Designing a minibinder for a PqqD family chaperone

The target is a lasso peptide biosynthesis PqqD family chaperone from Parasphingorhabdus sp., or possibly one domain of it.

Target sequence: MTTTPMIDDKSRFVRSPDLVASELEGEVVLLSVESSHFYNLNRIGSRIWDLLDQPLSIPEICRELMAQFNVSPTDCESEVRQFIEKMLDQGLFRLA

Starting binder sequence: SKKLSLEEKKKRRKEWLRKAFANLKKNVEELFPNDPELRERLLKETDAGLEIALEMVENAEELPDEEDGYQMPGGVIVIPIND

All structures and binding outcomes here come from computational prediction, and none has been measured experimentally.

1. Ala20Asn/Phe32Val/Leu38Ile changes three binder residues. Ala20, in the first helix, hydrogen-bonds through its backbone to target Ser22. Loop residue Phe32 rests on target Val20 and Val33, and Leu38, in the second helix, also meets Val33. Predicted binding is reduced. Asn20 adds hydrogen bonds to Ser22, but Val32 and Ile38 only graze the target valines, so lost hydrophobic packing may outweigh the new bonds.

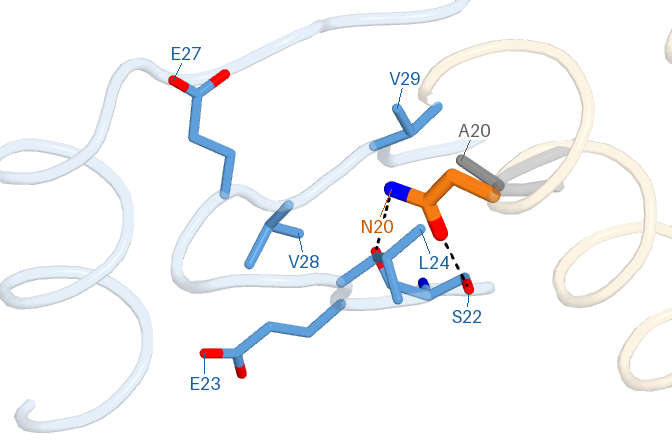
Ala20Asn near target Ser22, Leu24 and Val29, with the old side chain gray, the new one orange and target residues blue. Only one of the repeated predictions is pictured each time, with dashes for its possible hydrogen bonds; only those that persist from model to model count as bonds in the text.

2. Asn27Ile/Pro73Trp/Gly74Tyr replaces a first-helix residue bonded to the backbone of target Ala21, a loop proline against target Ile44, Ile48, Glu79 and Phe83, and a glycine bonded to target Asn42. The design ranks about the same and is set aside. Ile27 lies on target Val20 and Ser22. Tyr74 takes over the proline's contacts while Trp73 bonds to Asn42, suggesting that the loop can cover this largely hydrophobic patch in different ways.

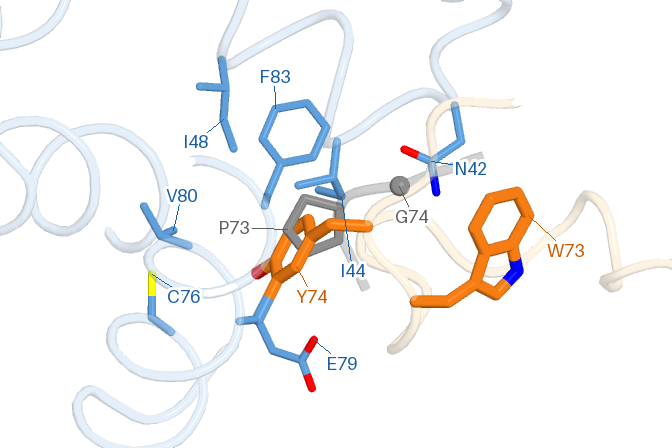
Pro73Trp and Gly74Tyr beside target Asn42, Ile44, Ile48, Glu79 and Phe83.

3. Val76Leu/Pro80Gln/Ile81Ser alters the binder's strand and the loop after it. Val76 touches target Tyr39, Leu41 and Lys86, Pro80 brushes target His37, and Ile81 leans on target Phe38. Predicted binding is unchanged. Leu76 reaches target Met87, Gln80 meets His37, and Ser81 bonds to the backbone of target Ser36. Lost backbone bonds to target Asn40 and Asn42 may offset these additions.

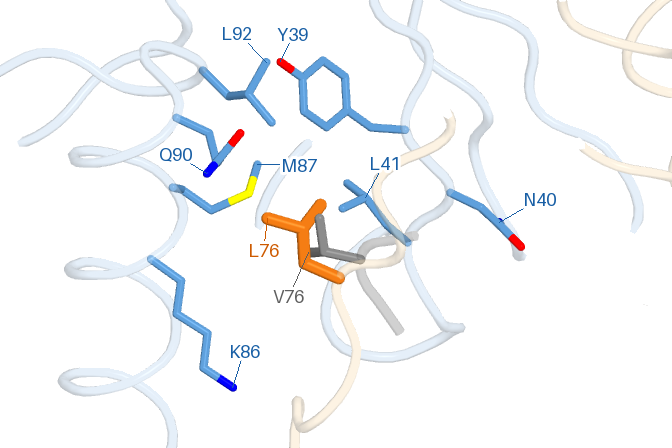
Val76Leu among target Tyr39, Leu41, Lys86 and Met87.

4. Trp16Phe/Glu45Asp shrinks a residue in each binder helix. Trp16 spans target Leu24, Glu25, Glu27, Val29 and Asn40 and bonds to the Leu24 backbone. Glu45 bonds to target Ser36 and lies against target Phe38. There is no predicted gain or loss. Phe16 still covers Leu24, Glu27 and Val29, and Asp45 keeps both contacts, so the tryptophan's hydrogen bond appears dispensable.

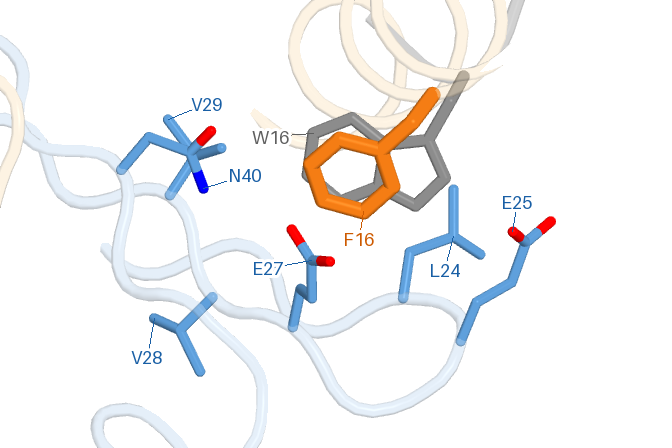
Trp16Phe beside target Leu24, Glu27 and Val29.

5. Ala20Gly/Arg41Gln removes the binder's methyl group near target Ser22 and replaces a second-helix arginine bonded to target Ser36. The predicted loss is large. Gly20 keeps its backbone bond, but Gln41 hardly reaches Ser36, and backbone bonds to target Asn40 and Asn42 disappear. Glycine may also destabilize the helix, though the two changes cannot be judged separately.

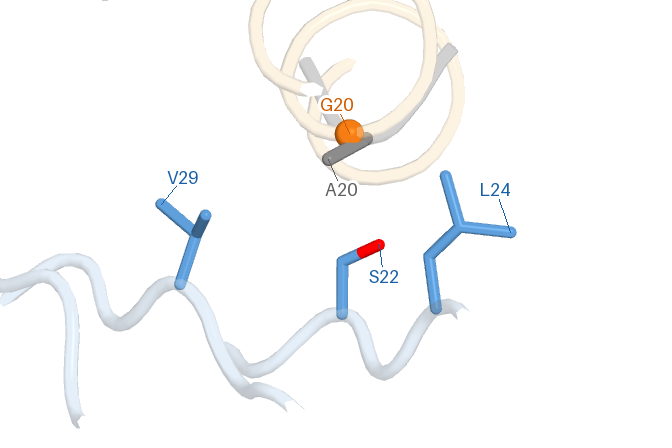
Ala20Gly near target Ser22, Leu24 and Val29.

6. Leu24Tyr/Phe32Tyr/Leu42Phe enlarges three hydrophobic binder residues. Leu24, in the first helix, sits among target Val20, Ala21, Ser22, Leu31 and Phe38. Phe32 covers target Val20 and Val33, and Leu42, in the second helix, meets target Leu31 and Val33. The design ranks far worse. The complex is too uncertain for its contacts to be read, so crowding of this closely packed surface is only a possible explanation.

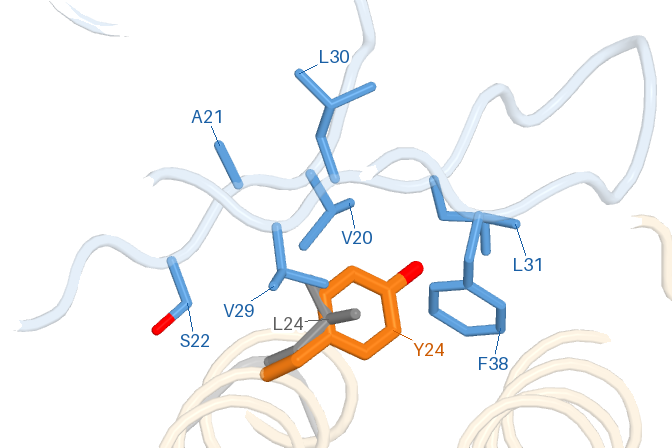
Leu24Tyr with target Val20, Ala21, Ser22, Leu31 and Phe38.

7. Lys19Asn/Glu45Gly changes a first-helix lysine lying on target Leu24 and the binder glutamate that meets target Ser36 and Phe38. Predicted binding is sharply reduced. Asn19 and Gly45 retain only glancing contacts, and the bond to Ser36 is gone. Both residues also favor helices less than those they replace, which may contribute.

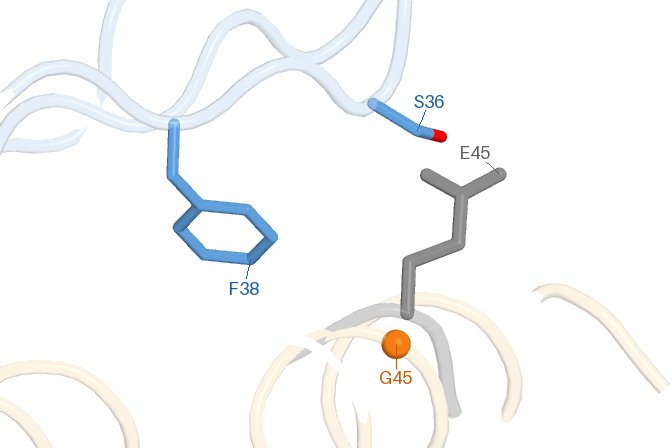
Glu45Gly beside target Ser36 and Phe38.

8. Trp16Tyr alone replaces the binder's ring over target Leu24, Glu25, Glu27, Val29 and Asn40. The ranking holds level, and the starting sequence remains the best design so far. Tyr16 bonds to the backbones of Leu24 and Glu27, and binder Lys19 leaves Leu24 for a salt bridge with Glu25. A smaller aromatic ring again seems sufficient.

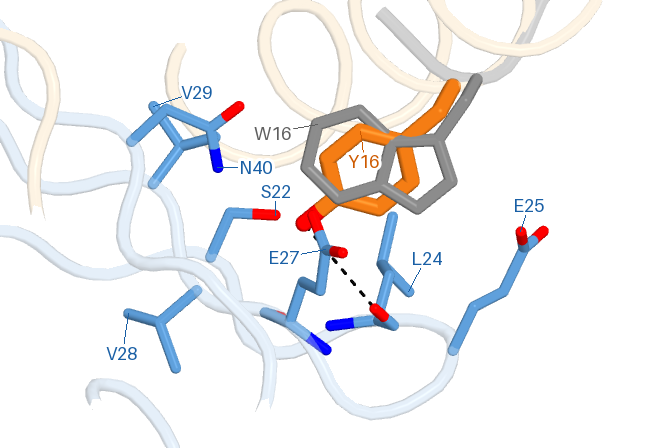
Trp16Tyr beside target Leu24, Glu25, Glu27 and Val29.

9. Tyr70Trp/Ile77Thr changes a binder loop residue touching target Val71 and a strand residue that skims target Phe38, Tyr39 and Asn40. The result is a predicted gain, and both changes are carried forward. Trp70 nestles among target Ile44, Leu65, Phe69, Val71 and Cys76 and hydrogen-bonds to target Glu79, while Thr77 pairs backbones with Asn40. Binder Met72 takes over target Ile44 and Ile48 from Pro73. The broad indole, with its NH donor, plausibly suits this mostly nonpolar pocket, although threonine may share the credit.

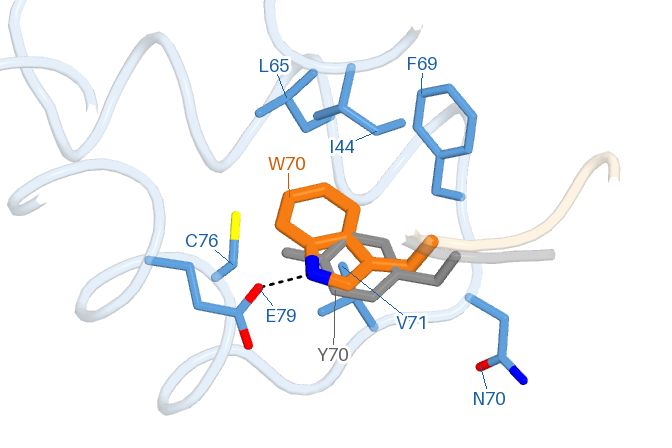
Tyr70Trp among target Ile44, Leu65, Phe69, Val71, Cys76 and Glu79.

10. Val78Gln puts a polar side chain on the binder's strand where valine rests on target Tyr39. Compared with the new best design so far, predicted binding is unchanged. Gln78 keeps Tyr39 and bonds to target His37, a bond that may be worth little if water can supply an equivalent.

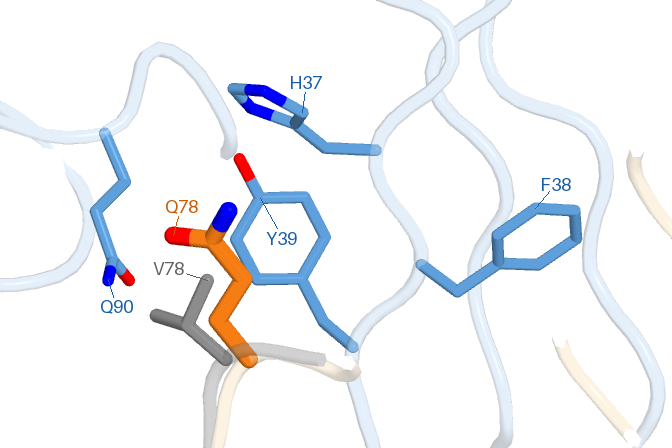
Val78Gln beside target His37 and Tyr39.

11. Leu17Tyr changes a residue in the binder's first helix that has no consistent target contact. This is a better predicted binder and becomes the best design so far. Tyr17 lies against target Asn40 and hydrogen-bonds to it. Its longer, hydroxyl-tipped side chain probably extends the interface to a residue that leucine could not engage.

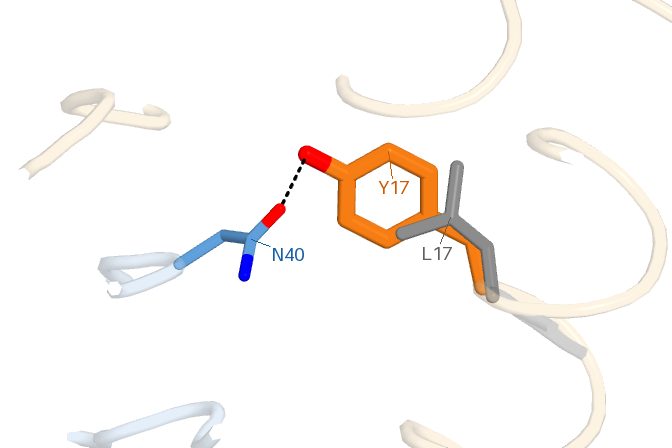
Leu17Tyr beside target Asn40.

12. Glu66Tyr/Glu67Asp/Met72Phe alters the binder's long loop. Glu66 has no lasting contact, Glu67 grazes target Arg43, and Met72 covers target Ile44, Ile48, Glu79 and Phe83. The design ranks no differently and is not kept. Tyr66 only brushes Arg43, and Asp67 stays clear of the target. Phe72 adds target Val80, so the patch appears to have room for a phenyl ring.

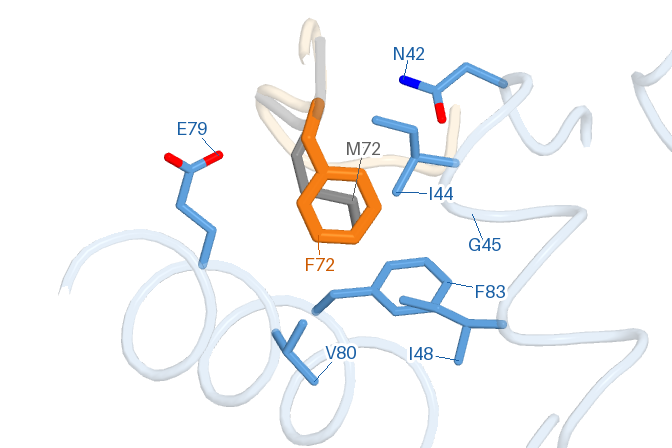
Met72Phe among target Ile44, Ile48, Glu79, Val80 and Phe83.

13. Thr46Ser removes a methyl group from a residue in the binder's second helix that touches target Phe38. Predicted binding stays the same. Ser46 preserves the contact, suggesting that the methyl contributes little.

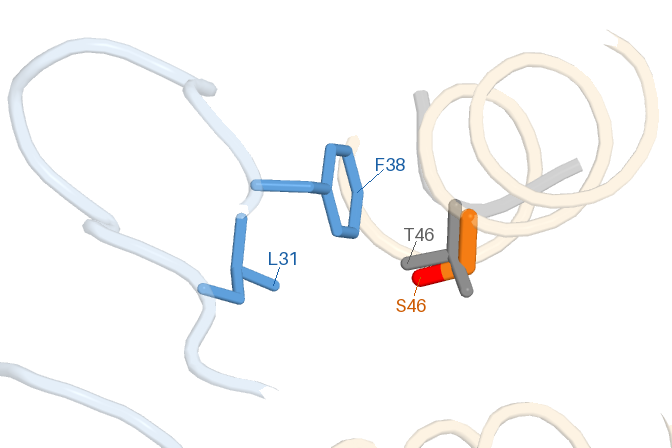
Thr46Ser near target Leu31 and Phe38.

14. Leu24Val/Glu45Lys/Met72Leu changes the binder's leucine among target Val20, Ala21, Ser22, Leu31 and Phe38, its glutamate at target Ser36 and Phe38, and its methionine on the target's Ile44 patch. The predicted effect is neutral. Val24 touches target Val29 and Leu31, Lys45 rests on Ser36 without a hydrogen bond, and Leu72 adds target Val80. Neither the negative charge nor the bond at position 45 seems essential, which makes lost packing or helix stability a likelier explanation for step 7.

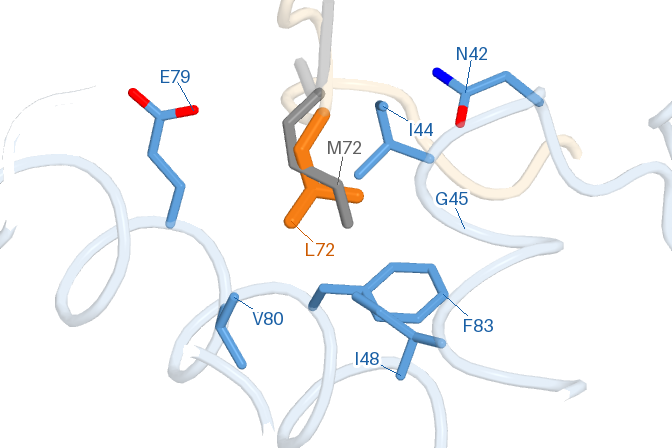
Met72Leu among target Ile44, Ile48, Glu79, Val80 and Phe83.

15. Arg13Tyr/Met72Phe pairs phenylalanine on the target's Ile44 patch with replacement of a first-helix arginine, which forms a salt bridge with target Glu27 and bonds to target Asn40. A predicted loss follows. Tyr13 makes no stable contact, whereas Phe72 sits as it does in step 12. The missing arginine interactions are the likelier cause.

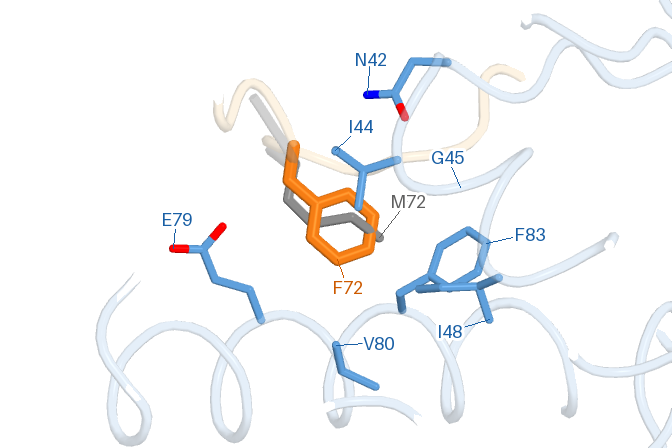
Met72Phe with target Ile44, Ile48, Val80 and Phe83.

16. Asn23Gln lengthens a residue in the binder's first helix that lightly touches target Ser22. The ranking does not move. Gln23 makes fuller contact with Ser22, but touching so small a polar residue probably buries little surface.

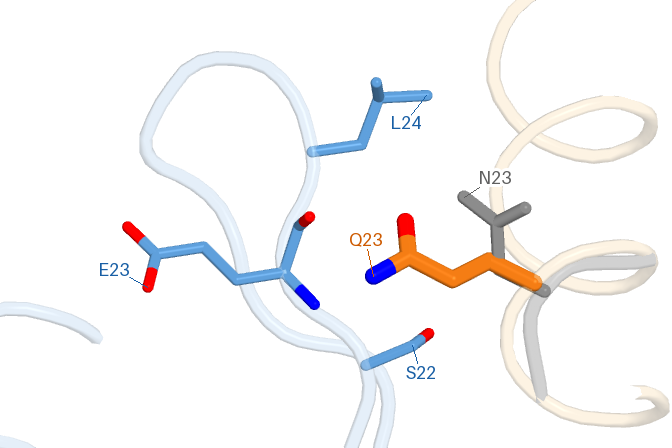
Asn23Gln near target Ser22, Glu23 and Leu24.

17. Asp68Glu/Met72Phe changes a binder loop residue that skims target Phe69, along with the methionine on the target's Ile44 patch. Predicted binding is unchanged. Glu68 only grazes target Arg43, forming no salt bridge, and Phe72 again reaches target Val80 without evident benefit.

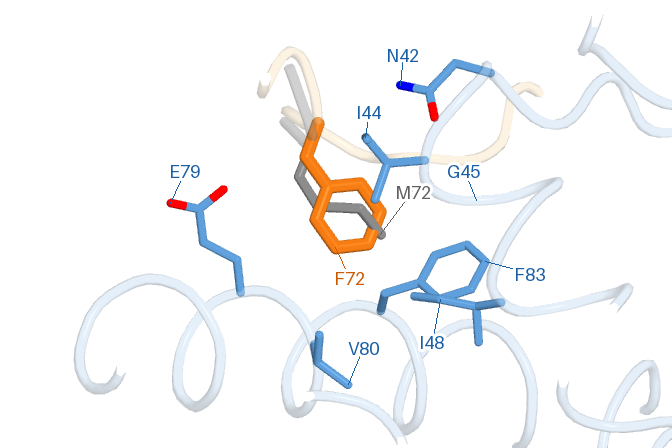
Met72Phe near target Ile44, Glu79, Val80 and Phe83.

18. Trp16Tyr/Thr46Ser/Met72Phe combines changes at the binder's contacts with the target's Leu24 to Glu27 turn, its Phe38 and its Ile44 patch. Predicted binding is improved, and all three are carried forward. Tyr16 now bonds to target Asn40 in place of binder Arg13 and Tyr17. Binder Tyr17 and Ala20 reach target Val29, and Lys19 forms a salt bridge with target Glu25. Ser46 keeps Phe38, and Phe72 adds target Val80. None of these changes brings a gain in earlier steps, so small effects may add up, or Tyr16 may fit better beside Tyr17.

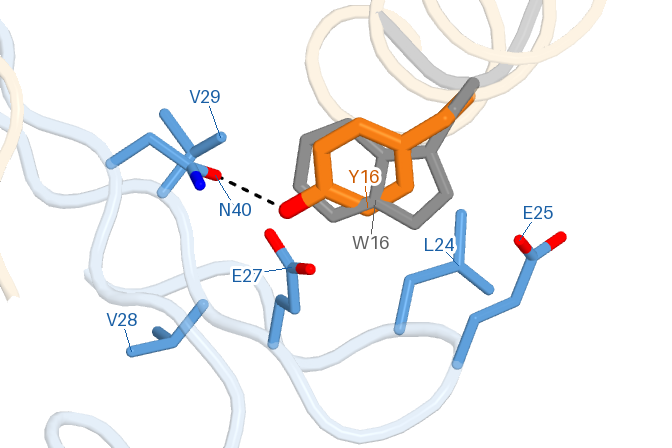
Trp16Tyr with target Leu24, Glu25, Glu27, Val29 and Asn40.

19. Asn23Glu/Trp70Tyr/Phe72Trp changes the binder asparagine now bonded to target Ser22, the tryptophan in the target's Leu65 and Phe69 pocket, and the phenylalanine on the adjoining patch. This is a poorer predicted binder. Glu23 loses the hydrogen bond, Tyr70 merely brushes target Ile44, and Trp72 gains target Cys76 but gives up target Ile48 and Phe83. Vacating the pocket probably matters, in agreement with step 9, though no change is isolated.

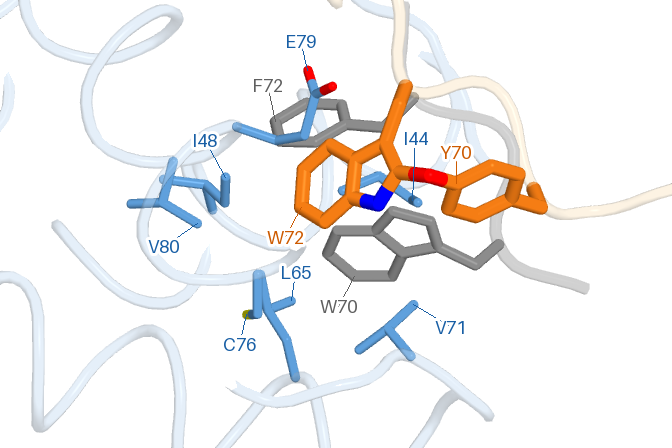
Trp70Tyr and Phe72Trp among target Ile44, Ile48, Leu65, Val71, Cys76 and Glu79.

The best design overall comes from step 18 and carries Trp16Tyr/Leu17Tyr/Thr46Ser/Tyr70Trp/Met72Phe/Ile77Thr. It ranks far better than the start, and its interface is predicted with confidence.

Final binder sequence: SKKLSLEEKKKRRKEYYRKAFANLKKNVEELFPNDPELRERLLKESDAGLEIALEMVENAEELPDEEDGWQFPGGVTVIPIND

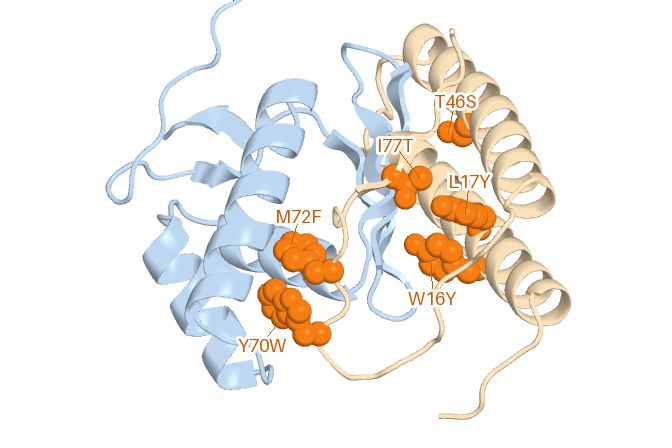
The final complex, with the target pale blue, the binder pale orange and side chains that differ from the start as orange spheres.

The predictions favor a binder that covers two hydrophobic regions of this target. On the helical side, they favor tryptophan at binder position 70, in the pocket of target Ile44, Leu65, Phe69, Val71 and Cys76, with a hydrogen bond to target Glu79. Beside it, position 72 suits phenylalanine, methionine or leucine against target Ile48 and Phe83. On the strand side, binder Phe21, Leu24, Phe32, Leu38 and Leu42 cover target Val20, Val29, Leu31, Val33 and Phe38. Between these regions, the binder's backbone at positions 75, 77 and 79 pairs with target Asn42, Asn40 and Phe38.

Along the binder's first helix, the predictions favor arginine at 13 for target Glu27, an aromatic ring at 16, and tyrosine at 17 against target Asn40. The best design also has tyrosine at 16 and lysine at 19, the latter paired with target Glu25. Extra contacts at binder positions 23 and 78 bring no predicted benefit.

The changes to avoid are known only from combinations. Designs rank worse when they put glycine in the binder's helices, enlarge positions 24, 32 and 42 together, weaken the cover over target Val20 and Val33, give up binder Arg13, or withdraw the tryptophan from its pocket.